# Engineering a nanobody against ribosomal-protein-serine acetyltransferase

The target is ribosomal-protein-serine acetyltransferase from Gammaproteobacteria.

Target sequence: MTETIKVSESLELHAVAESHVTPLYQLICKNKTWLQQSLNWPQFVQSEEDTRKTVQGNVMLHQRGYAKMFMIFKEDELIGVISFNRIEPLNKTAEIGYWLDESHPGAGDHFSGAAGIDSSLRSVW

Starting nanobody, numbered sequentially along the chain: QVQLVESGGGLVQAGGTLKLSCAASGSTFFILAMAWYRQAPGKQRELVASIISSGRTNYADSVKGRFTISKDNAENTLYLRMNSLKPEDTAVYYCKAFTLVAFSGSDYWGQGTQVTVSS

Predicted starting complex, target first:
């Protein structure tokens, strides 16, 4: 069962799963050039197998609660990733990161407000 | 958190061979890439060779055909086999690991191992 969080009428978060490997790899490749401007990992994603290893590792972390990674869907289209890293349950803290498809910058407004995102993700923790 | 410990450095005559090892421990499942860097006195640290989790390698032009990077995934150990060593290969060699957890990347470095090539 895929864990799903509704962010708005058009935006949903889906917990990372194996079915996301292919569309995520395609999305990374589409956005590689601009992602490399500020991030150092896109250069290491050179095949779908590289993305599969990332997905599988994050499925494991998600199940264990060490990190929570979600695919961002606009309706049926994968448009980005949001993740909660270094989760410290005793302190109830986590680091939040996300990135979006270059052609969907408006969706970022839903994730820049800590209160809105925090409200949805507290139900996950 | 990843810890890296290099070994295998030493003094060798020009034309000789050395094999460097870098043992990785901790959260090694998330290592997406590993590399060897080197730094000679008074110079900037430079990439020597890299390997990504899929097995693709990359080499600096100055070491192509002489050096081989490899990784034993079962032992979480990175290797650098250095053949036909030259005095200009003299440097401290550093192991680097890059981890990716939920698209948040982190670099980890070892303490370095000295390689000295005498003429």
């Amino acid at each position: 069962m895929t864990e799903t969080i509704k962010v708005s009428e058009s935006l949903e978060l889906h917990a990372v799963a194996e079915s996301h490997v292919t569309p995520l790899y395609q999305l990374i490749c589409k956005n590689k050039t601009w992602l490399q401007q500020s991030l150092n990992w896109p250069q290491f994603v050179q095949s779908e197998e590289d993305t599969r290893k990332t997905v599988q590792g994050n499925v494991m972390l998600h199940q264990r609660g060490y990190a929570k990674m979600f695919m961002i869907f606009k309706e049926d289209e994968l448009i980005g990733v949001i993740s909660f890293n270094r989760i410290e349950p005793l302190n109830k803290t986590a680091e939040i990161g996300y990135w979006l498809d270059e052609s969907h910058p408006g969706a970022g407004d839903h994730f820049s407000g800590a209160a809105g995102i925090d409200s949805s993700l507290r139900s996950v923790w | 958190q990843v810890q890296l410990v290099e070994s295998g450095g030493g003094l060798v005559q020009a034309g000789g061979t050395l094999k460097l090892s870098c043992a990785a421990s901790g959260s090694t499942f998330f290592i997406l890439a590993m590399a060897w860097y080197r730094q000679a006195p008074g110079k900037q640290r430079e990439l020597v060779a890299s390997i990504i989790s899929s097995g693709r390698t990359n080499y600096a032009d100055s070491v192509k055909g002489r050096f081989t990077i490899s990784k034993d995934n079962a032992e979480n150990t990175l290797y650098l086999r250095m053949n036909s060593l030259k005095p200009e290969d003299t440097a401290v060699y550093y192991c680097k690991a890059f981890t990716l957890v939920a698209f948040s990347g982190s670099d980890y470095w070892g303490q370095g191992t000295q390689v000295t090539v005498s003429s």

All structures and binding effects described here are computed predictions, not experimental measurements.

## CDR3 and CDR2 at the target surface

The first design combines two CDR3 edits, Phe98 to Leu and Ala102 to Gly. Phe98 rests against target Asn40, Trp41 and Phe44, while Ala102 touches target Met69 and makes backbone hydrogen bonds to Asn58 and Ser83. The pair is computed to be favorable, and this design becomes the incumbent, the best so far and the base for further edits. Leu98 keeps the same partners, Gly102 keeps only the Asn58 bond, and contacts shift in CDR1 and CDR2. Smaller residues may let the loop settle better, but this comparison cannot credit either edit alone.

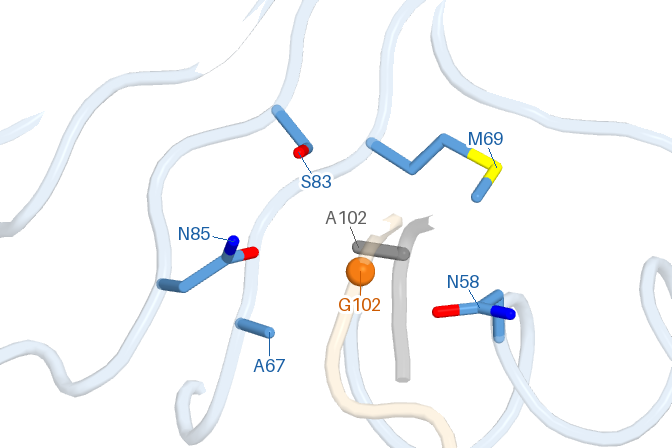
Ala102 to Gly near target Asn58, Met69 and Ser83, with the old side chain gray, the new residue orange and the target's residues blue. Each close-up shows one of several predicted models, with close polar atoms joined by dashes; a bond that most other predictions lack is treated as absent in the text.

In CDR2, Arg56 to Asp replaces a residue that lies against target Gln46 and hydrogen-bonds to it. The design is expected to be a much weaker binder. It cannot be placed reliably on the target, so one can only infer that the short, acidic side chain fails to replace arginine's reach and hydrogen-bond donors.

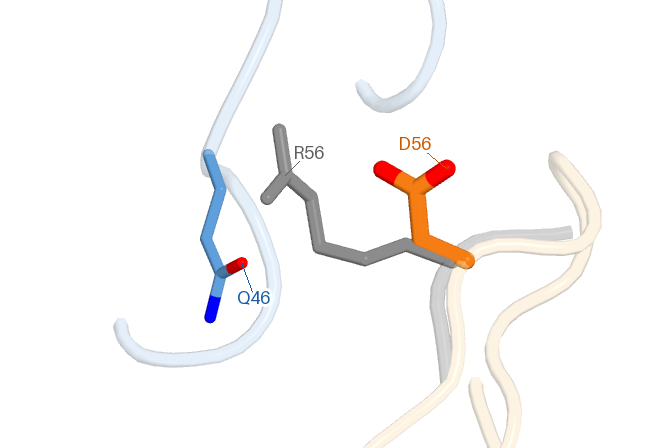
Arg56 to Asp beside target Gln46, with the variant overlaid on the incumbent's pose.

Leu100 to Ser alters a CDR3 contact with target Trp41. This edit is computed to be strongly unfavorable. No dependable binding geometry emerges, plausibly because a small polar group cannot cover the indole ring as leucine does.

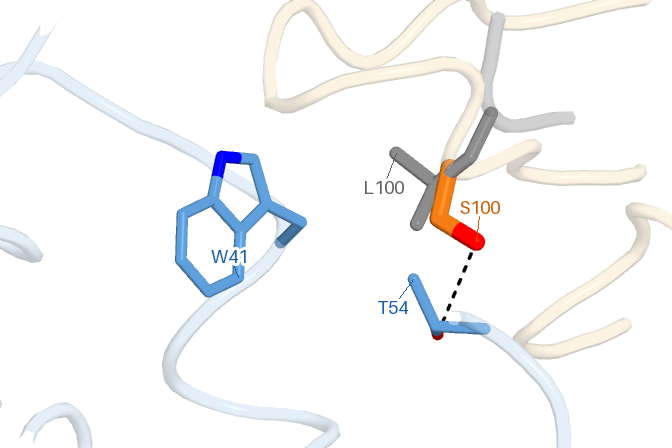
Leu100 to Ser near target Trp41 and Thr54.

Ser104 to Arg lengthens a binder residue that only grazes target Asn85. The result is expected to be a stronger binder and becomes the incumbent. Arg104 forms a salt bridge with target Glu95, while binder Ser54 loses contact with target Glu49. The gain may come from a longer side chain reaching the surface, and does not establish that charge is responsible.

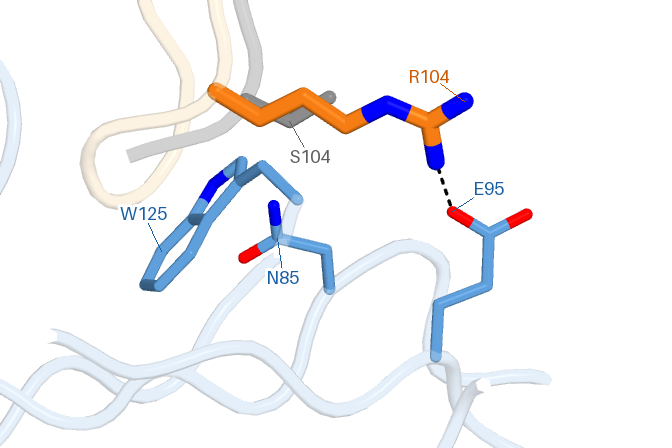
Ser104 to Arg with target Asn85, Glu95 and Trp125.

Back in CDR2, Ile52 to Leu moves the branch point of a side chain touching target Phe44. The computed effect is neutral, so isoleucine stays. Leu52 also reaches target Gln46 and Asp50, and binder Ser54 regains target Glu49, but these extra contacts apparently add little.

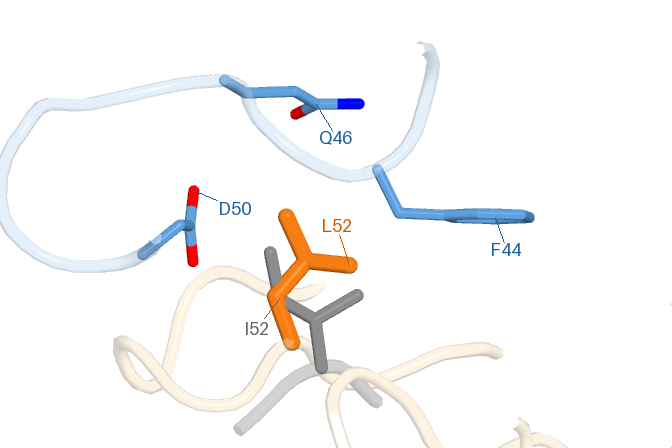
Ile52 to Leu among target Phe44, Gln46 and Asp50.

## The tip of CDR3

Gly102 to Lys puts a long, charged side chain where the binder's backbone bonds to target Asn58. A much weaker binder is expected. The model finds no convincing arrangement for the complex, which suggests that lysine has too little room here.

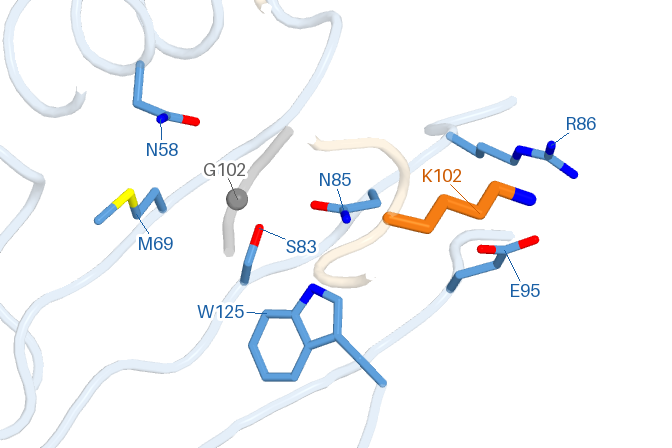
Gly102 to Lys, overlaid on the incumbent's pose, near target Asn58, Met69, Ser83 and Asn85.

Phe103 to Ile removes a ring that contacts target Leu24, Ile28, Trp41, Met69 and Val81, at a position whose backbone bonds to Trp41. The edit is computed to be favorable and joins the incumbent. Ile103 keeps that bond, adds a backbone bond to target Ser83, and sits against Val81, Gly97, Tyr98 and Trp99, although binder Leu32 leaves target Trp41. The compact, branched side chain probably preserves hydrophobic packing while letting the backbone approach the target's strands.

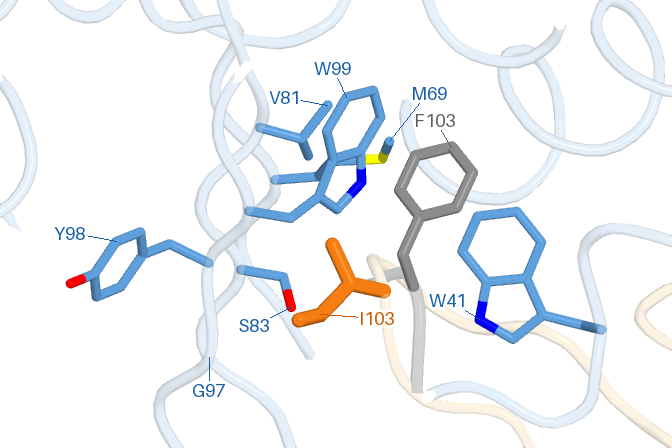
Phe103 to Ile among target Trp41, Val81, Ser83 and Trp99.

## CDR1 and the interface rim

Phe30 to Tyr adds a hydroxyl to a CDR1 ring lying on target Gly57 and Leu61. This design is expected to be a weaker binder. Tyr30 has the same partners, so the contacts do not explain the loss, though partly burying a polar group could be costly.

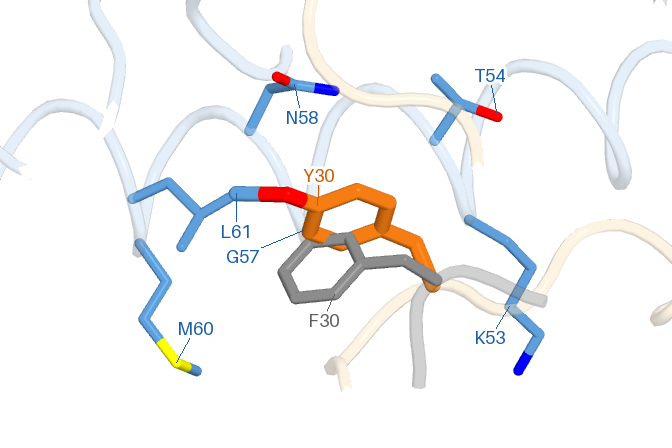
Phe30 to Tyr beside target Gly57, Leu61 and their neighbors.

Ser106 to Lys changes a CDR3 residue that just brushes target Asn40. Predicted binding is about the same, and the incumbent stands. Lysine makes equally marginal contact, suggesting that it remains mostly in solvent.

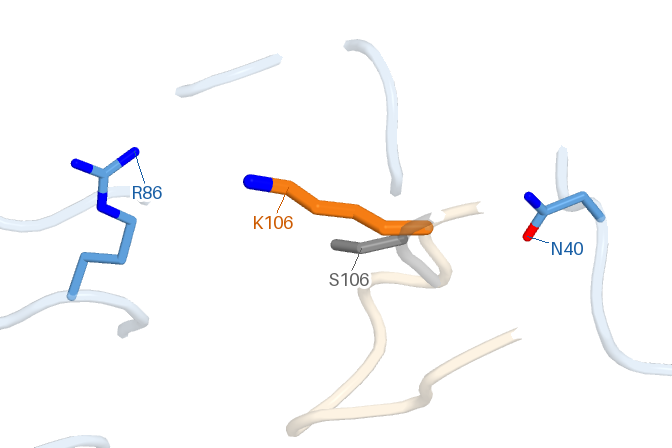
Ser106 to Lys near target Asn40 and Arg86.

Phe29 to Tyr modifies the CDR1 ring that meets target Gln56 and Gly57. The design is expected to bind about as well as the incumbent and is not adopted. Tyr29 retains only the Gly57 contact, and its hydroxyl may be tolerated because water can still reach it.

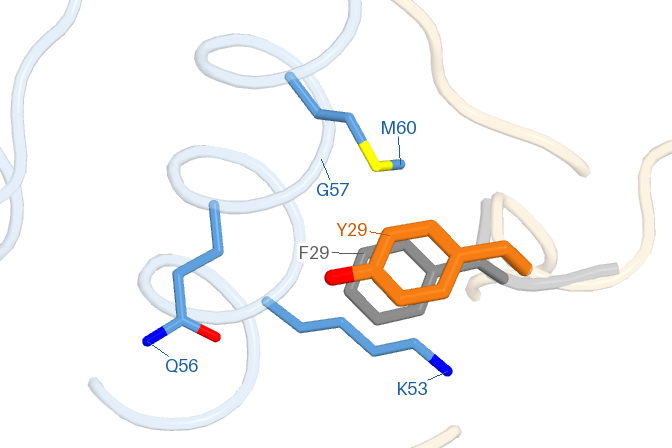
Phe29 to Tyr beside target Gln56 and Gly57.

## CDR3 beside the target's strands

Gly102 to Asn introduces an amide at the position whose backbone bonds to target Asn58. The change is computed to be strongly unfavorable. Asn102 keeps that bond, touches target Ser83 and Asn85, and hydrogen-bonds to Asn85 and the Lys68 backbone. However, binder Val101 loses its contact with target Leu61 and its backbone bond to Asn85, and binder Ile103 loses its bond to target Ser83. The new interactions seem to come at the price of displacing both neighbors.

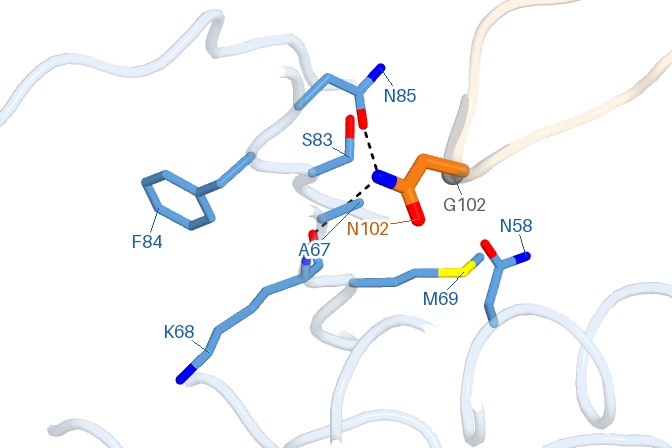
Gly102 to Asn among target Asn58, Lys68, Ser83 and Asn85.

Arg104 to Leu removes the charge that pairs with target Glu95. Little change in binding is computed, and arginine is retained. Leu104 leans on target Asn85 instead, so nonpolar contact can apparently substitute for the salt bridge.

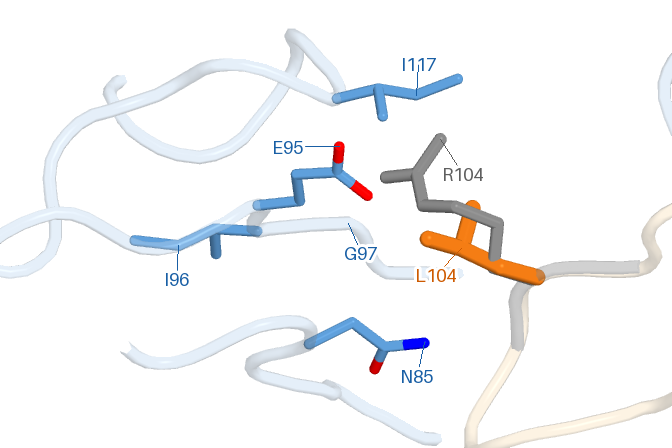
Arg104 to Leu near target Asn85 and Glu95.

## Around target Trp41

Gly105 to Met adds bulk where the binder only skims target Asn40 and Trp41. This is expected to give a much weaker binder. Met105 now presses on both residues, while binder Leu98 loses them. Methionine probably competes for a surface already covered, and the loop may also need glycine's flexibility.

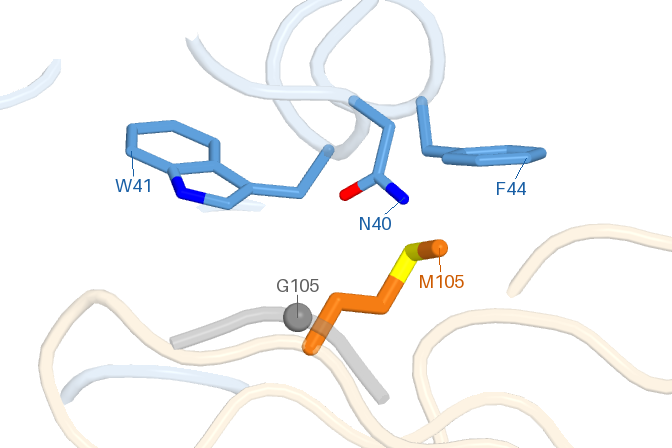
Gly105 to Met with target Asn40, Trp41 and Phe44.

The next design pairs Leu98 to Met with Leu100 to Met. Leu98 contacts target Asn40, Trp41 and Phe44, and Leu100 contacts target Trp41 and Thr54. Together the edits are computed to be unfavorable. Met98 holds only Phe44, whereas Met100 keeps both partners. Lost packing at position 98 is a plausible cause, but neither edit is tested alone.

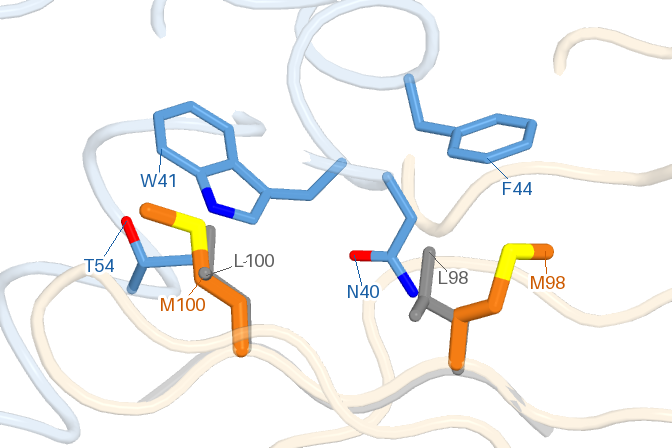
Leu98 to Met and Leu100 to Met against target Asn40, Trp41, Phe44 and Thr54.

Leu100 to Trp enlarges the side chain that meets target Trp41 and Thr54. The computed effect is strongly unfavorable. The new ring keeps those contacts and reaches target Ile28, but the backbone bonds from binder Val101 and Ile103 to target Asn85 and Ser83 disappear. Its bulk likely pushes the loop tip out of position.

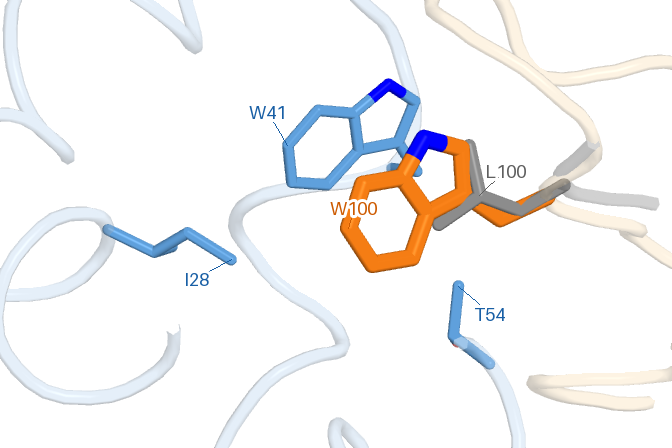
Leu100 to Trp near target Ile28, Trp41 and Thr54.

## Around target Asn85

Val101 to Leu extends a binder residue that touches target Leu61 and makes a backbone bond to Asn85. A weaker binder is expected. Both interactions persist, so the contacts leave this result unexplained.

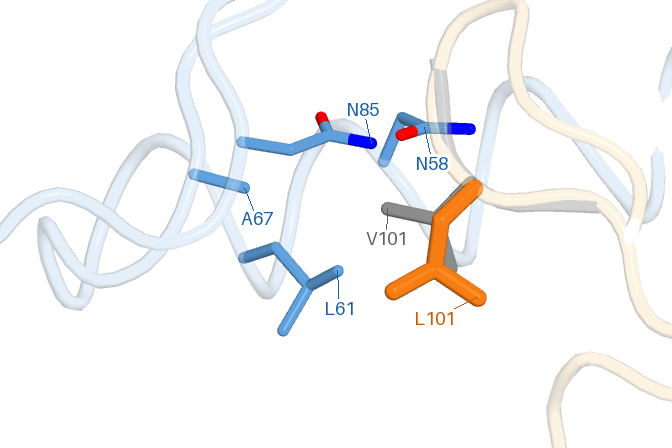
Val101 to Leu beside target Leu61 and Asn85.

Gly102 to Ala restores the starting residue where the binder's backbone bonds to target Asn58. The reversal is computed to be unfavorable. Ala102 keeps the bond and touches target Met69, but binder Val101 leaves target Leu61 and binder Ile103 loses its bond to target Ser83. Even a methyl group appears to crowd the loop, which supports a contribution from glycine in the first design.

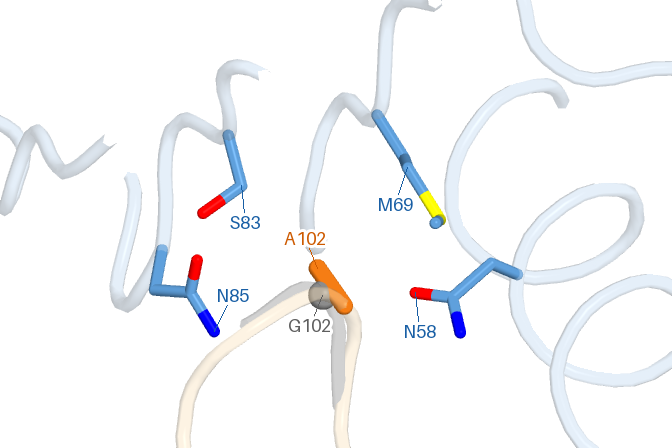
Gly102 to Ala among target Asn58, Met69 and Ser83.

Arg104 to Glu reverses the charge facing target Glu95. Expected binding is essentially unchanged, and the incumbent stays. Glu104 hydrogen-bonds to target Asn85 and forms a salt bridge with target Arg86, which may offset repulsion from nearby Glu95.

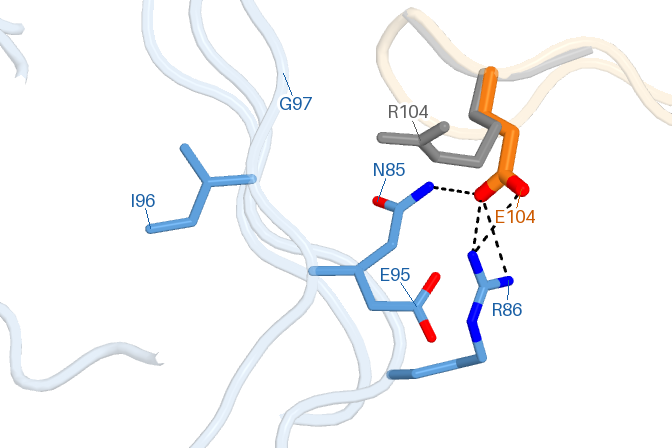
Arg104 to Glu with target Asn85, Arg86 and Glu95.

## The whole interface

The best design carries Phe98 to Leu, Ala102 to Gly, Phe103 to Ile and Ser104 to Arg. It is expected to be a much stronger binder than the starting nanobody, although confidence in its modelled interface is moderate.

Final sequence: QVQLVESGGGLVQAGGTLKLSCAASGSTFFILAMAWYRQAPGKQRELVASIISSGRTNYADSVKGRFTISKDNAENTLYLRMNSLKPEDTAVYYCKALTLVGIRGSDYWGQGTQVTVSS

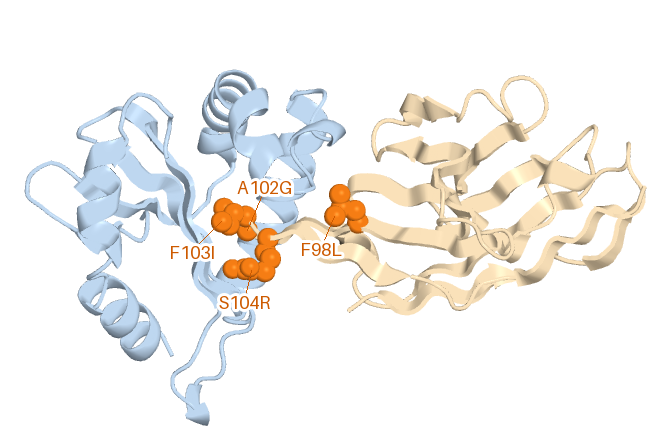
The final complex, with the target pale blue, the binder pale orange and side chains that differ from the start as orange spheres.

The predictions favor a closely fitted CDR3. Medium-sized hydrophobic residues, Leu98 and Leu100, cover the region around target Trp41, and Ile103 sits against the target's strands. Small Val101 and Gly102 accompany backbone hydrogen bonds from positions 101 to 103 to target Asn85, Asn58, Trp41 and Ser83. Position 104 appears to prefer something longer than serine, with no particular charge required. Outside CDR3, the predictions favor Arg56 against target Gln46 and Phe30 against the target helix, while positions 29, 52 and 106 tolerate the edits tried.

The changes to avoid, on these predictions, are a side chain at 102, extra bulk at 101 or 105, a small polar or very large residue at 100, methionines at both 98 and 100, aspartate at 56 and tyrosine at 30. Added contacts tend to be a poor trade when they cost the loop its backbone hydrogen bonds.